# Reading the interface between a minibinder and HypA

The target is the hydrogenase maturation factor HypA from Legionellales.

Target sequence: MHELWLCKNILEIIKQNANDTQCTRVKKIILEIGELVAIEKNALIFSFNVITKGTLAENAEIDIIDISGKAFCESCQQLGPLQQYYDACHTCGSHALKIVQGEELRVKSMVVE

Starting minibinder: QYITIIEDENGNRIELDVTSLSEAERRRATSAVVKRALAAGAKSINETAIYNDAQGKRVETSIHIRRLRNQ

Predicted starting complex, target first:
């Protein structure tokens, strides 16, 4: 499962940072997920709850910040939205796009105790 | 080049050049700075890493950690 592999990497980041703070519990985690990342949010949350059982992140609140997809069109030199990797420029219809954002998958913040 | 920046809620900022360190050594250096900030009363830490990936692309990532109880 793609979501399970990603959750394992995320959990390792959380554990490392929690150890640096010598906390006993992780209460909340905020993730940033780009629109272009093909991850179903409920599946990610489910997988995360499974793998955190018995860890200091068990029952942590999970919030997801959506990062909109944006691309720069090299043909018309305009910044525009990009909802899927192969969308055309909304202004001129060119596929010569450089992705500016929307590929994020990271831990943005955590609240610890 | 691998730079780590640790900043608390009051703007106190420490920048570490950890380019020559292993991943484990980077974590220990970062941990020491974070622990000092918390001992000095910091309520939150923002940790930023700036480095070049395998393709030479500059990457900047950060995490914000807030402590609910720090007395």
């Amino acid at each position: 499962m793609h979501e399970l592999w990603l959750c394992k990497n995320i959990l390792e980041i959380i554990k490392q940072n929690a150890n640096d703070t010598q906390c006993t519990r992780v209460k909340k985690i905020i993730l940033e997920i780009g629109e272009l990342v093909a991850i179903e949010k409920n599946a990610l949350i489910f997988s995360f709850n499974v793998i955190t059982k018995g860890t200091l992140a068990e029952n942590a609140e999970i919030d997801i910040i959506d990062i909109s997809g944006k691309a720069f069109c090299e043909s018309c030199q305009q910044l525009g939205p990009l909802q899927q990797y192969y969308d055309a420029c909304h202004t001129c219809g060119s596929h010569a796009l450089k992705i500016v954002q929307g590929e994020e998958l990271r831990v943005k913040s955590m609240v610890v105790e | 080049q691998y730079i780590t920046i640790i900043e608390d809620e009051n703007g106190n900022r420490i920048e570490l050049d950890v380019t020559s360190l292993s991943e484990a050594e980077r974590r220990r250096a970062t941990s020491a700075v974070v622990k000092r900030a918390l001992a000095a009363g910091a309520k939150s830490i923002n940790e930023t890493a700036i480095y070049n990936d395998a393709q030479g692309k500059r990457v900047e990532t950060s995490i914000h950690i807030r402590r609910l109880r720090n007395q």

Every structure and every effect on binding described here is computed rather than measured.

## The binder's fourth strand and its surroundings

Problem 1. We begin with I65V, which shortens a hydrophobic side chain on the binder's fourth strand. The starting design has no reliable placement on HypA, so the contacts of Ile65 are unknown. Is the variant predicted to bind more tightly than the start?

Solution. No, about as tightly, so the start remains the current lead. Val65 is modelled against target Thr21 and Val112. Both side chains are branched and suit a strand, which may explain the tie.

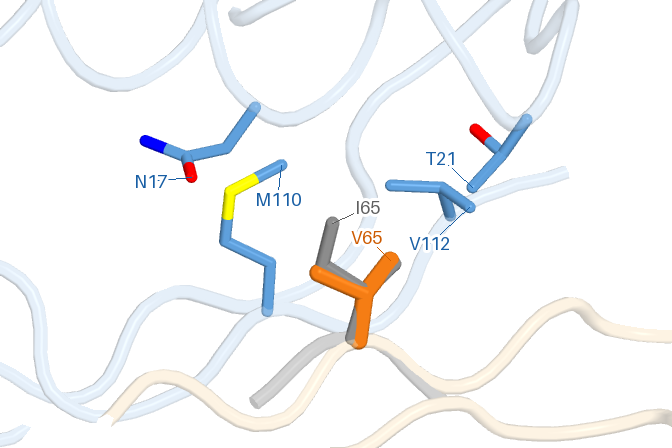
I65V beside target Asn17, Thr21, Met110 and Val112, with the old side chain gray, the new one orange and target residues blue. The close-ups each come from a single predicted structure, whose polar contacts are dashed; the description keeps to bonds found in a majority of the models.

Problem 2. R27N+S62W removes a charge from the binder's helix and adds a large ring to its fourth strand. Neither original residue has known partners. How does predicted affinity change?

Solution. It falls. The variant cannot be placed reliably either, so no contact tells us which mutation is responsible.

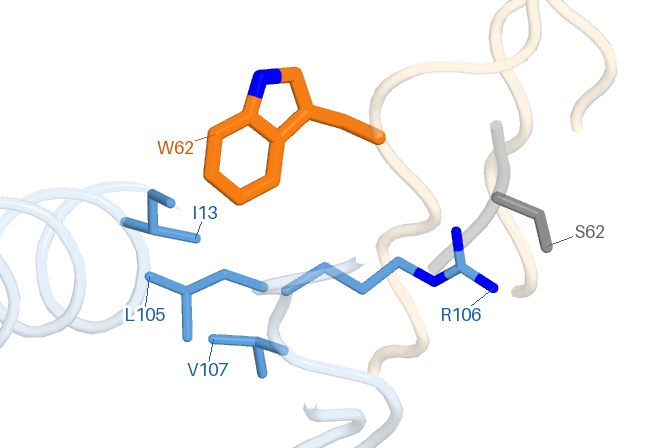
S62W with target Ile13, Leu105, Arg106 and Val107, the old binder overlaid on the new pose.

Problem 3. R27Q+R67Q replaces two binder arginines, their contacts likewise unknown, with neutral glutamines. Could this cost the binder some of its grip?

Solution. Yes, the predicted grip loosens. The binding position stays uncertain, and we cannot separate the helix mutation from the strand mutation.

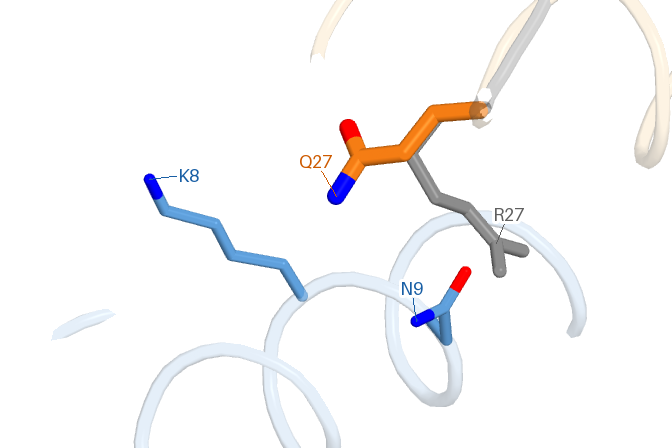
R27Q with target Lys8 and Asn9, the old binder overlaid on the new pose.

Problem 4. Binder Leu68, in the loop after the fourth strand, has no established partners. L68M makes it unbranched and more flexible. Relative to the current lead, is this a tighter or a looser binder?

Solution. Looser, by prediction. Met68 has no trustworthy contacts to inspect, but since both residues are hydrophobic, shape may matter here.

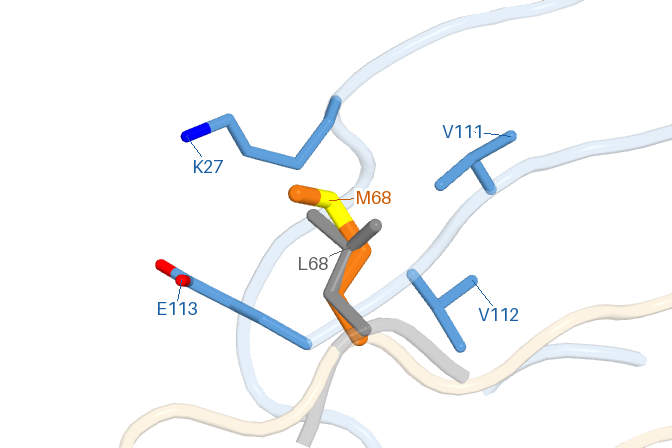
L68M with target Lys27, Val111, Val112 and Glu113.

Problem 5. V34L+I63D enlarges a helix residue and puts an acid on the fourth strand, at positions whose contacts are unresolved. If we introduce both, does binding go down?

Solution. Yes, predicted binding drops, and no dependable arrangement emerges. Aspartate generally suits strands poorly, although Leu34 could also contribute.

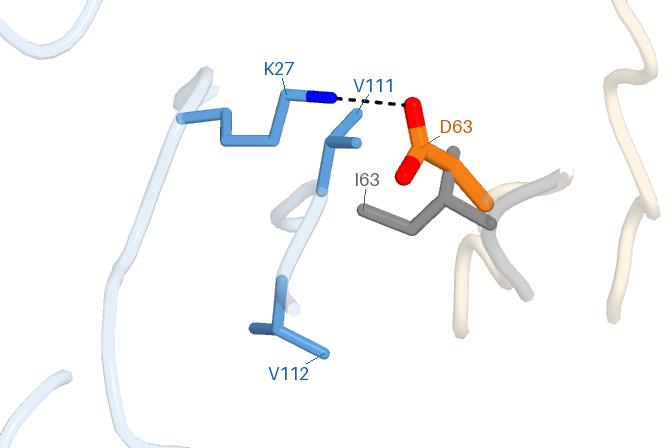
I63D with target Lys27, Val111 and Val112, the old binder overlaid on the new pose.

Problem 6. Now I63Q alone gives that same unresolved strand position a neutral, polar side chain. Does it compromise recognition of the target?

Solution. Yes, predicted recognition suffers. The contacts remain unclear, but this single mutation suggests that binder position 63 benefits from isoleucine's hydrophobicity or branching.

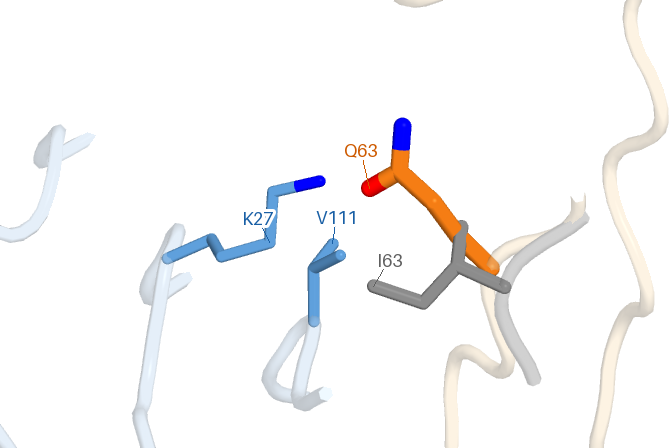
I63Q with target Lys27 and Val111, the old binder overlaid on the new pose.

Problem 7. T30I+I63K makes the helix more hydrophobic and adds a positive charge to the strand. Again we lack contacts for the old residues. Does this variant bind more tightly than the current lead?

Solution. No, it is predicted to bind less tightly, with no settled position. Acidic, neutral polar and basic replacements for binder Ile63 all accompany losses, though only glutamine is tested alone.

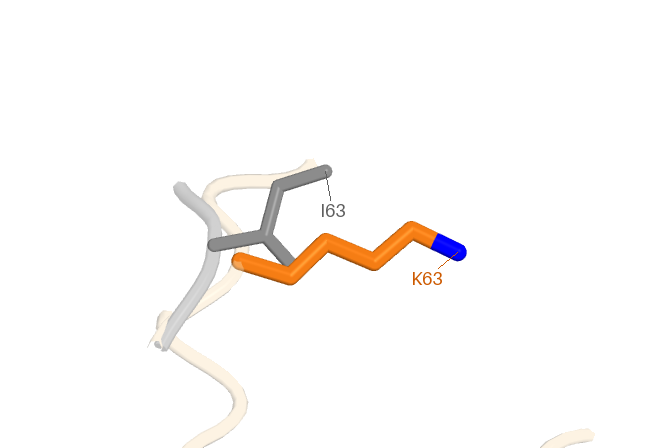
I63K, the old binder overlaid on the new pose, with no target residue near enough to draw.

Problem 8. R27T+E47L removes a positive charge from the helix and a negative one from the third strand, neither with known partners. What happens to predicted affinity?

Solution. It falls, and the uncertain structure offers no explanation. Every replacement of binder Arg27 has fared worse, but always alongside another mutation. The start is still the current lead.

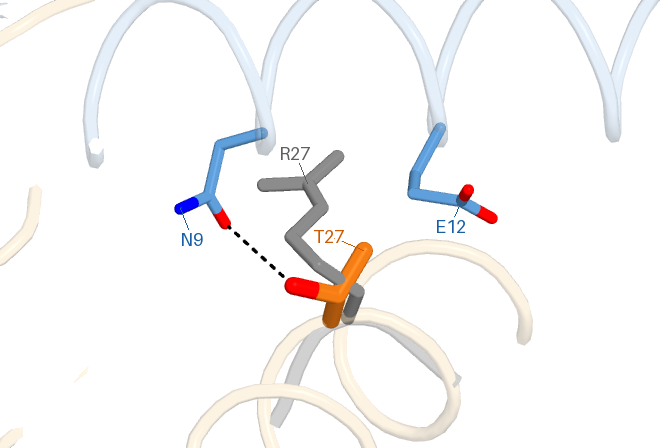
R27T with target Asn9 and Glu12, the old binder overlaid on the new pose.

Problem 9. R66E reverses a charge on the fourth strand, where the contacts of binder Arg66 are undetermined. Could it cost the binder some grip?

Solution. No, the predicted grip tightens, and R66E becomes the current lead. The binder now has a defined position, with the backbone of Glu66 hydrogen-bonded to the backbones of target Met110 and Val112, as neighbouring strands pair in a sheet.

Those bonds do not require a glutamate side chain, so the benefit is probably indirect. Perhaps a less positive strand sits more comfortably on a surface bearing target Lys27 and Lys108, although no salt bridge from Glu66 appears.

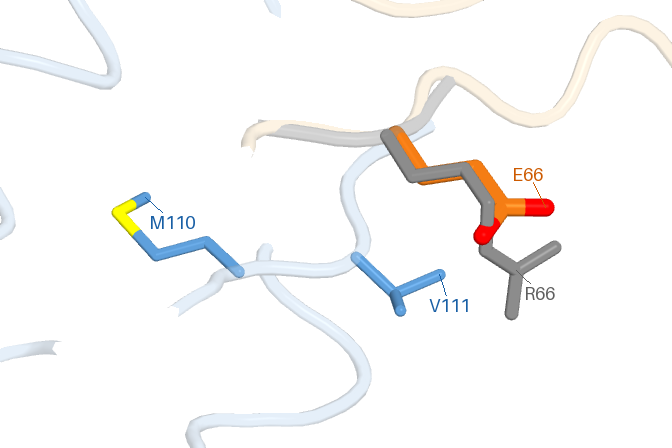
R66E with target Met110 and Val111.

## The ends of the fourth strand

Problem 10. In the current lead, binder Leu68 rests against target Lys27 and Val111 and shares backbone hydrogen bonding with target Val112. Does L68R make a tighter or a looser binder?

Solution. Far looser, by prediction, and the defined placement is lost. Leucine can cover valine and the hydrocarbon stem of lysine, whereas arginine plausibly brings repulsion from target Lys27. The earlier loss with methionine suggests that fit matters as well as charge.

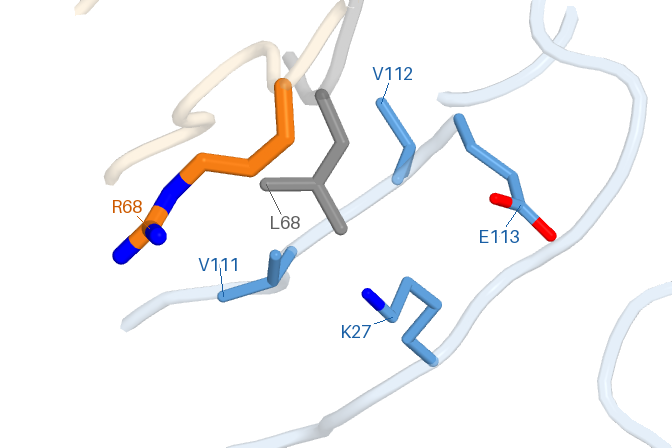
L68R with target Lys27, Val111, Val112 and Glu113.

Problem 11. Binder Ile63 nestles against target Asn17, Val107 and Met110, while binder Leu68 covers target Lys27 and Val111. If we introduce I63N+L68W, does binding go down?

Solution. Yes, predicted binding drops sharply, leaving no reliable contacts. Asparagine is probably a poor partner for valine and methionine, consistent with the other polar replacements at position 63. Tryptophan may also be too bulky at 68, and this round cannot divide the blame.

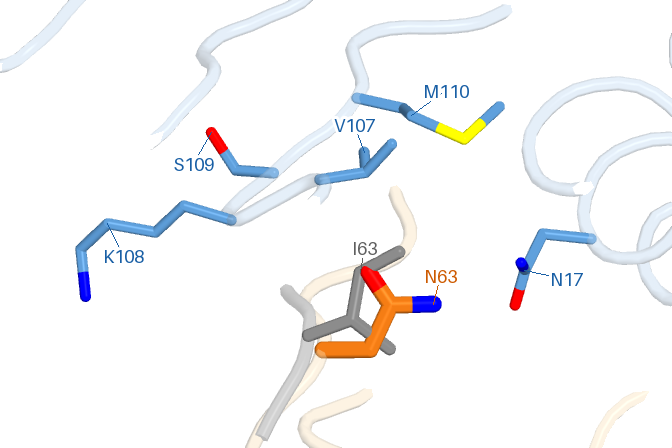
I63N with target Asn17, Val107, Lys108, Ser109 and Met110, the variant overlaid on the earlier design's pose.

Problem 12. Binder Ser62 only grazes target Val107 and Lys108. Its neighbour His64 pairs through its backbone with target Lys108 and Met110 and leans on target Ser109. Does S62L+H64T compromise recognition?

Solution. Yes, predicted recognition is badly compromised, and the binder's position becomes uncertain. Threonine can make the same backbone bonds, so the cause may be lost histidine packing, crowding by leucine, or both.

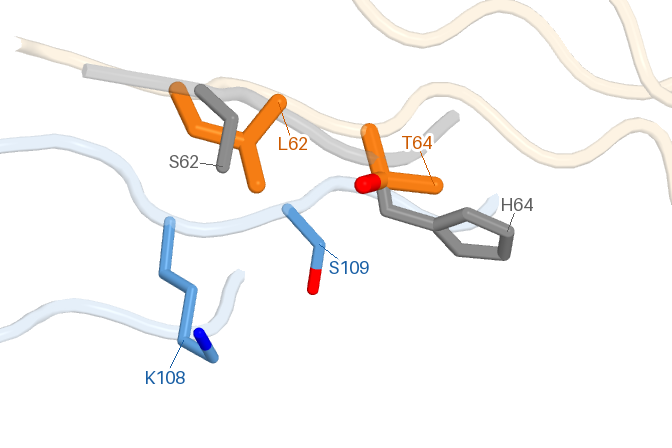
S62L+H64T with target Lys108 and Ser109.

## The face of the helix

Problem 13. Ser31, on the binder's helix, hydrogen-bonds to target Asp20. S31A removes its hydroxyl. Does the variant bind more tightly than the current lead?

Solution. No, it is predicted to bind about as tightly, so serine stays. Ala31 still sits against target Asp20, suggesting that a small side chain in close contact can serve about as well as the hydrogen bond.

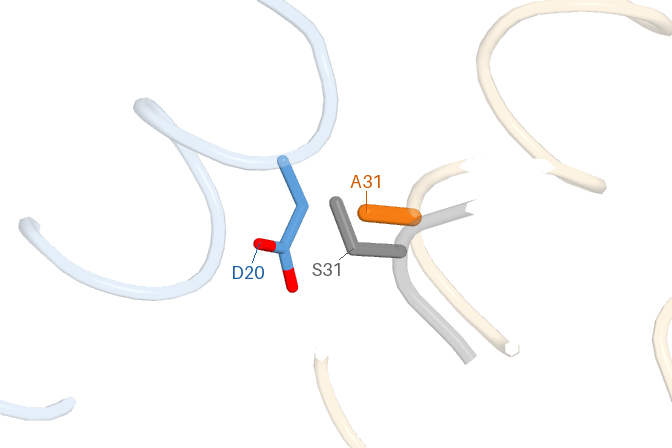
S31A with target Asp20.

Problem 14. S31Y replaces that same partner of target Asp20 with a side chain whose hydroxyl sits beyond an aromatic ring. How does predicted affinity respond?

Solution. It falls steeply, and the binder can no longer be placed with confidence. With serine and alanine both tolerated, the likely reason is size: the helix seems to approach HypA too closely to admit a ring.

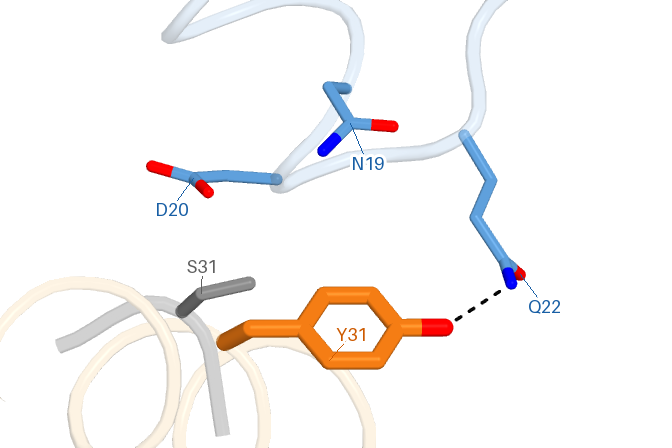
S31Y with target Asn19, Asp20 and Gln22.

## Around the target's helix and adjoining loop

Problem 15. Binder Ala49, on the third strand, has no lasting target contact, while binder Arg67 lies against target Val112. Could A49R+R67Y cost the binder some grip?

Solution. No, the predicted grip tightens, and both mutations join R66E in the current lead. Tyr67 touches target Cys23 as well as Val112, while Arg49 finds no steady partner. Elsewhere, binder Glu66 gains contact with target Val111, binder Lys35 and Leu38 lose contact with target Gln22 and Thr21 respectively, and binder Glu47 no longer lies close to the like-charged target Asp20.

The ring may cover hydrophobic surface better, and the arginine may offset nearby negative charge. Neither mutation is tested alone, so neither takes the credit.

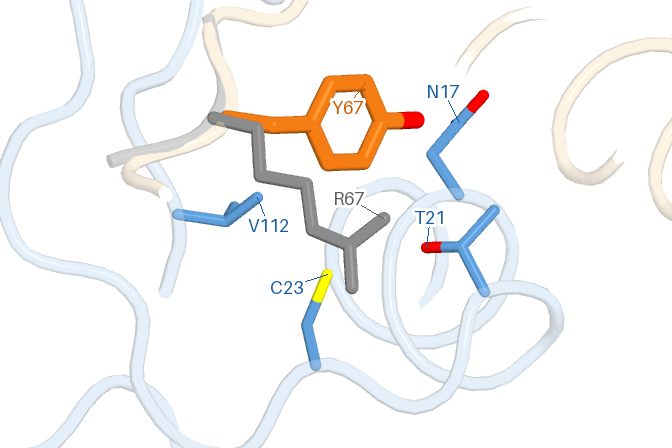
R67Y with target Asn17, Thr21, Cys23 and Val112.

Problem 16. Binder Glu47, on the third strand, now just brushes target Asn17. E47A cuts it back to a methyl group. Relative to the current lead, is this a tighter or a looser binder?

Solution. Far tighter, by prediction, and E47A joins the current lead. Ala47 itself has no persistent target contact. On the binder's helix, however, Thr30 now meets target Asp20, and Ser31 gains backbone hydrogen bonding with target Asp20 and hydrogen-bonds to target Gln22. Binder Ile65 and Tyr67 give up their respective contacts with target Asn17 and Cys23.

Removing the acid plausibly eases the approach to target Asp20 and frees binder Arg49, which forms a salt bridge with it in this design. E47L also removed the acid and fared worse, but it was bulkier, came with R27T and was made in the starting design.

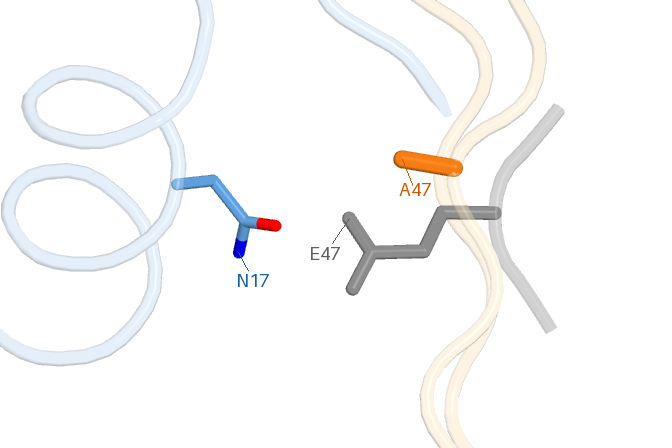
E47A with target Asn17.

Problem 17. Binder Arg69, in the loop after the fourth strand, hydrogen-bonds to the backbone of target Gln22. If we introduce R69Y, does binding go down?

Solution. Yes, predicted binding drops, so arginine stays. Tyr69 lies against target Glu113 instead, and binder Tyr67 gains packing with target Thr21. These contacts apparently fail to repay the lost hydrogen bond to the target's loop.

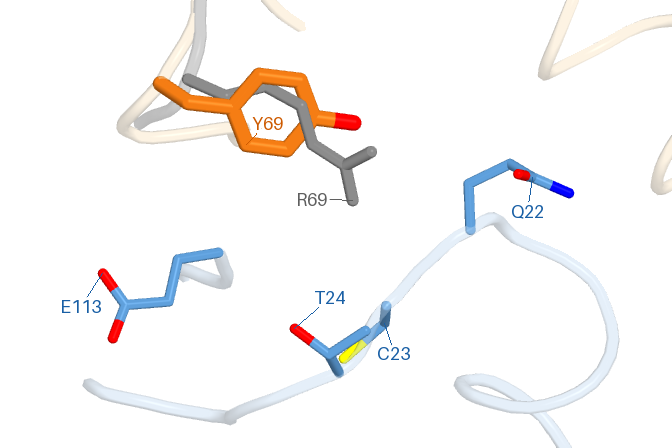
R69Y with target Gln22, Cys23, Thr24 and Glu113.

## The whole interface

The best design overall carries E47A+A49R+R66E+R67Y. It is predicted to bind far better than the start, with a confidently modelled interface.

Its sequence: QYITIIEDENGNRIELDVTSLSEAERRRATSAVVKRALAAGAKSINATRIYNDAQGKRVETSIHIEYLRNQ

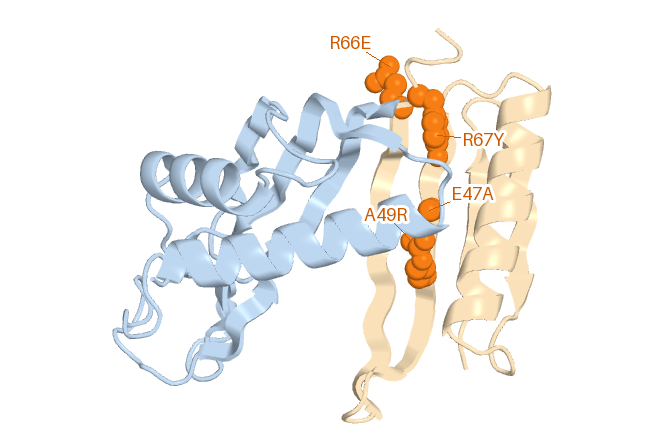
The final complex, with HypA pale blue, the binder pale orange and side chains that differ from the start as orange spheres.

What, then, does HypA want from a binder? The predictions favor a strand whose backbone, at binder positions 64, 66 and 68, pairs with target Lys108, Met110 and Val112. Branched hydrophobic side chains accompany that pairing: isoleucine at 63 against target Val107 and Met110, isoleucine or perhaps valine at 65, and leucine at 68 against target Lys27 and Val111. Glutamate is preferred to arginine at binder position 66.

Around target Asn17 to Gln22, the predictions favor a close-fitting binder helix, with a small residue at 31 and packing from Arg27, Thr30, Val34, Lys35 and Leu38. The best arrangement combines alanine at binder position 47 with Arg49, which reaches target Asn17 and Asp20. Binder Tyr67 and Arg69 hydrogen-bond to the backbone of the target's loop.

The predictions argue against polar residues at binder position 63, a bulky ring at 31, an acid at 47, and replacing Leu68 or Arg69. They also favor keeping binder Arg27, Ser62 and His64, though that evidence comes only from paired mutations.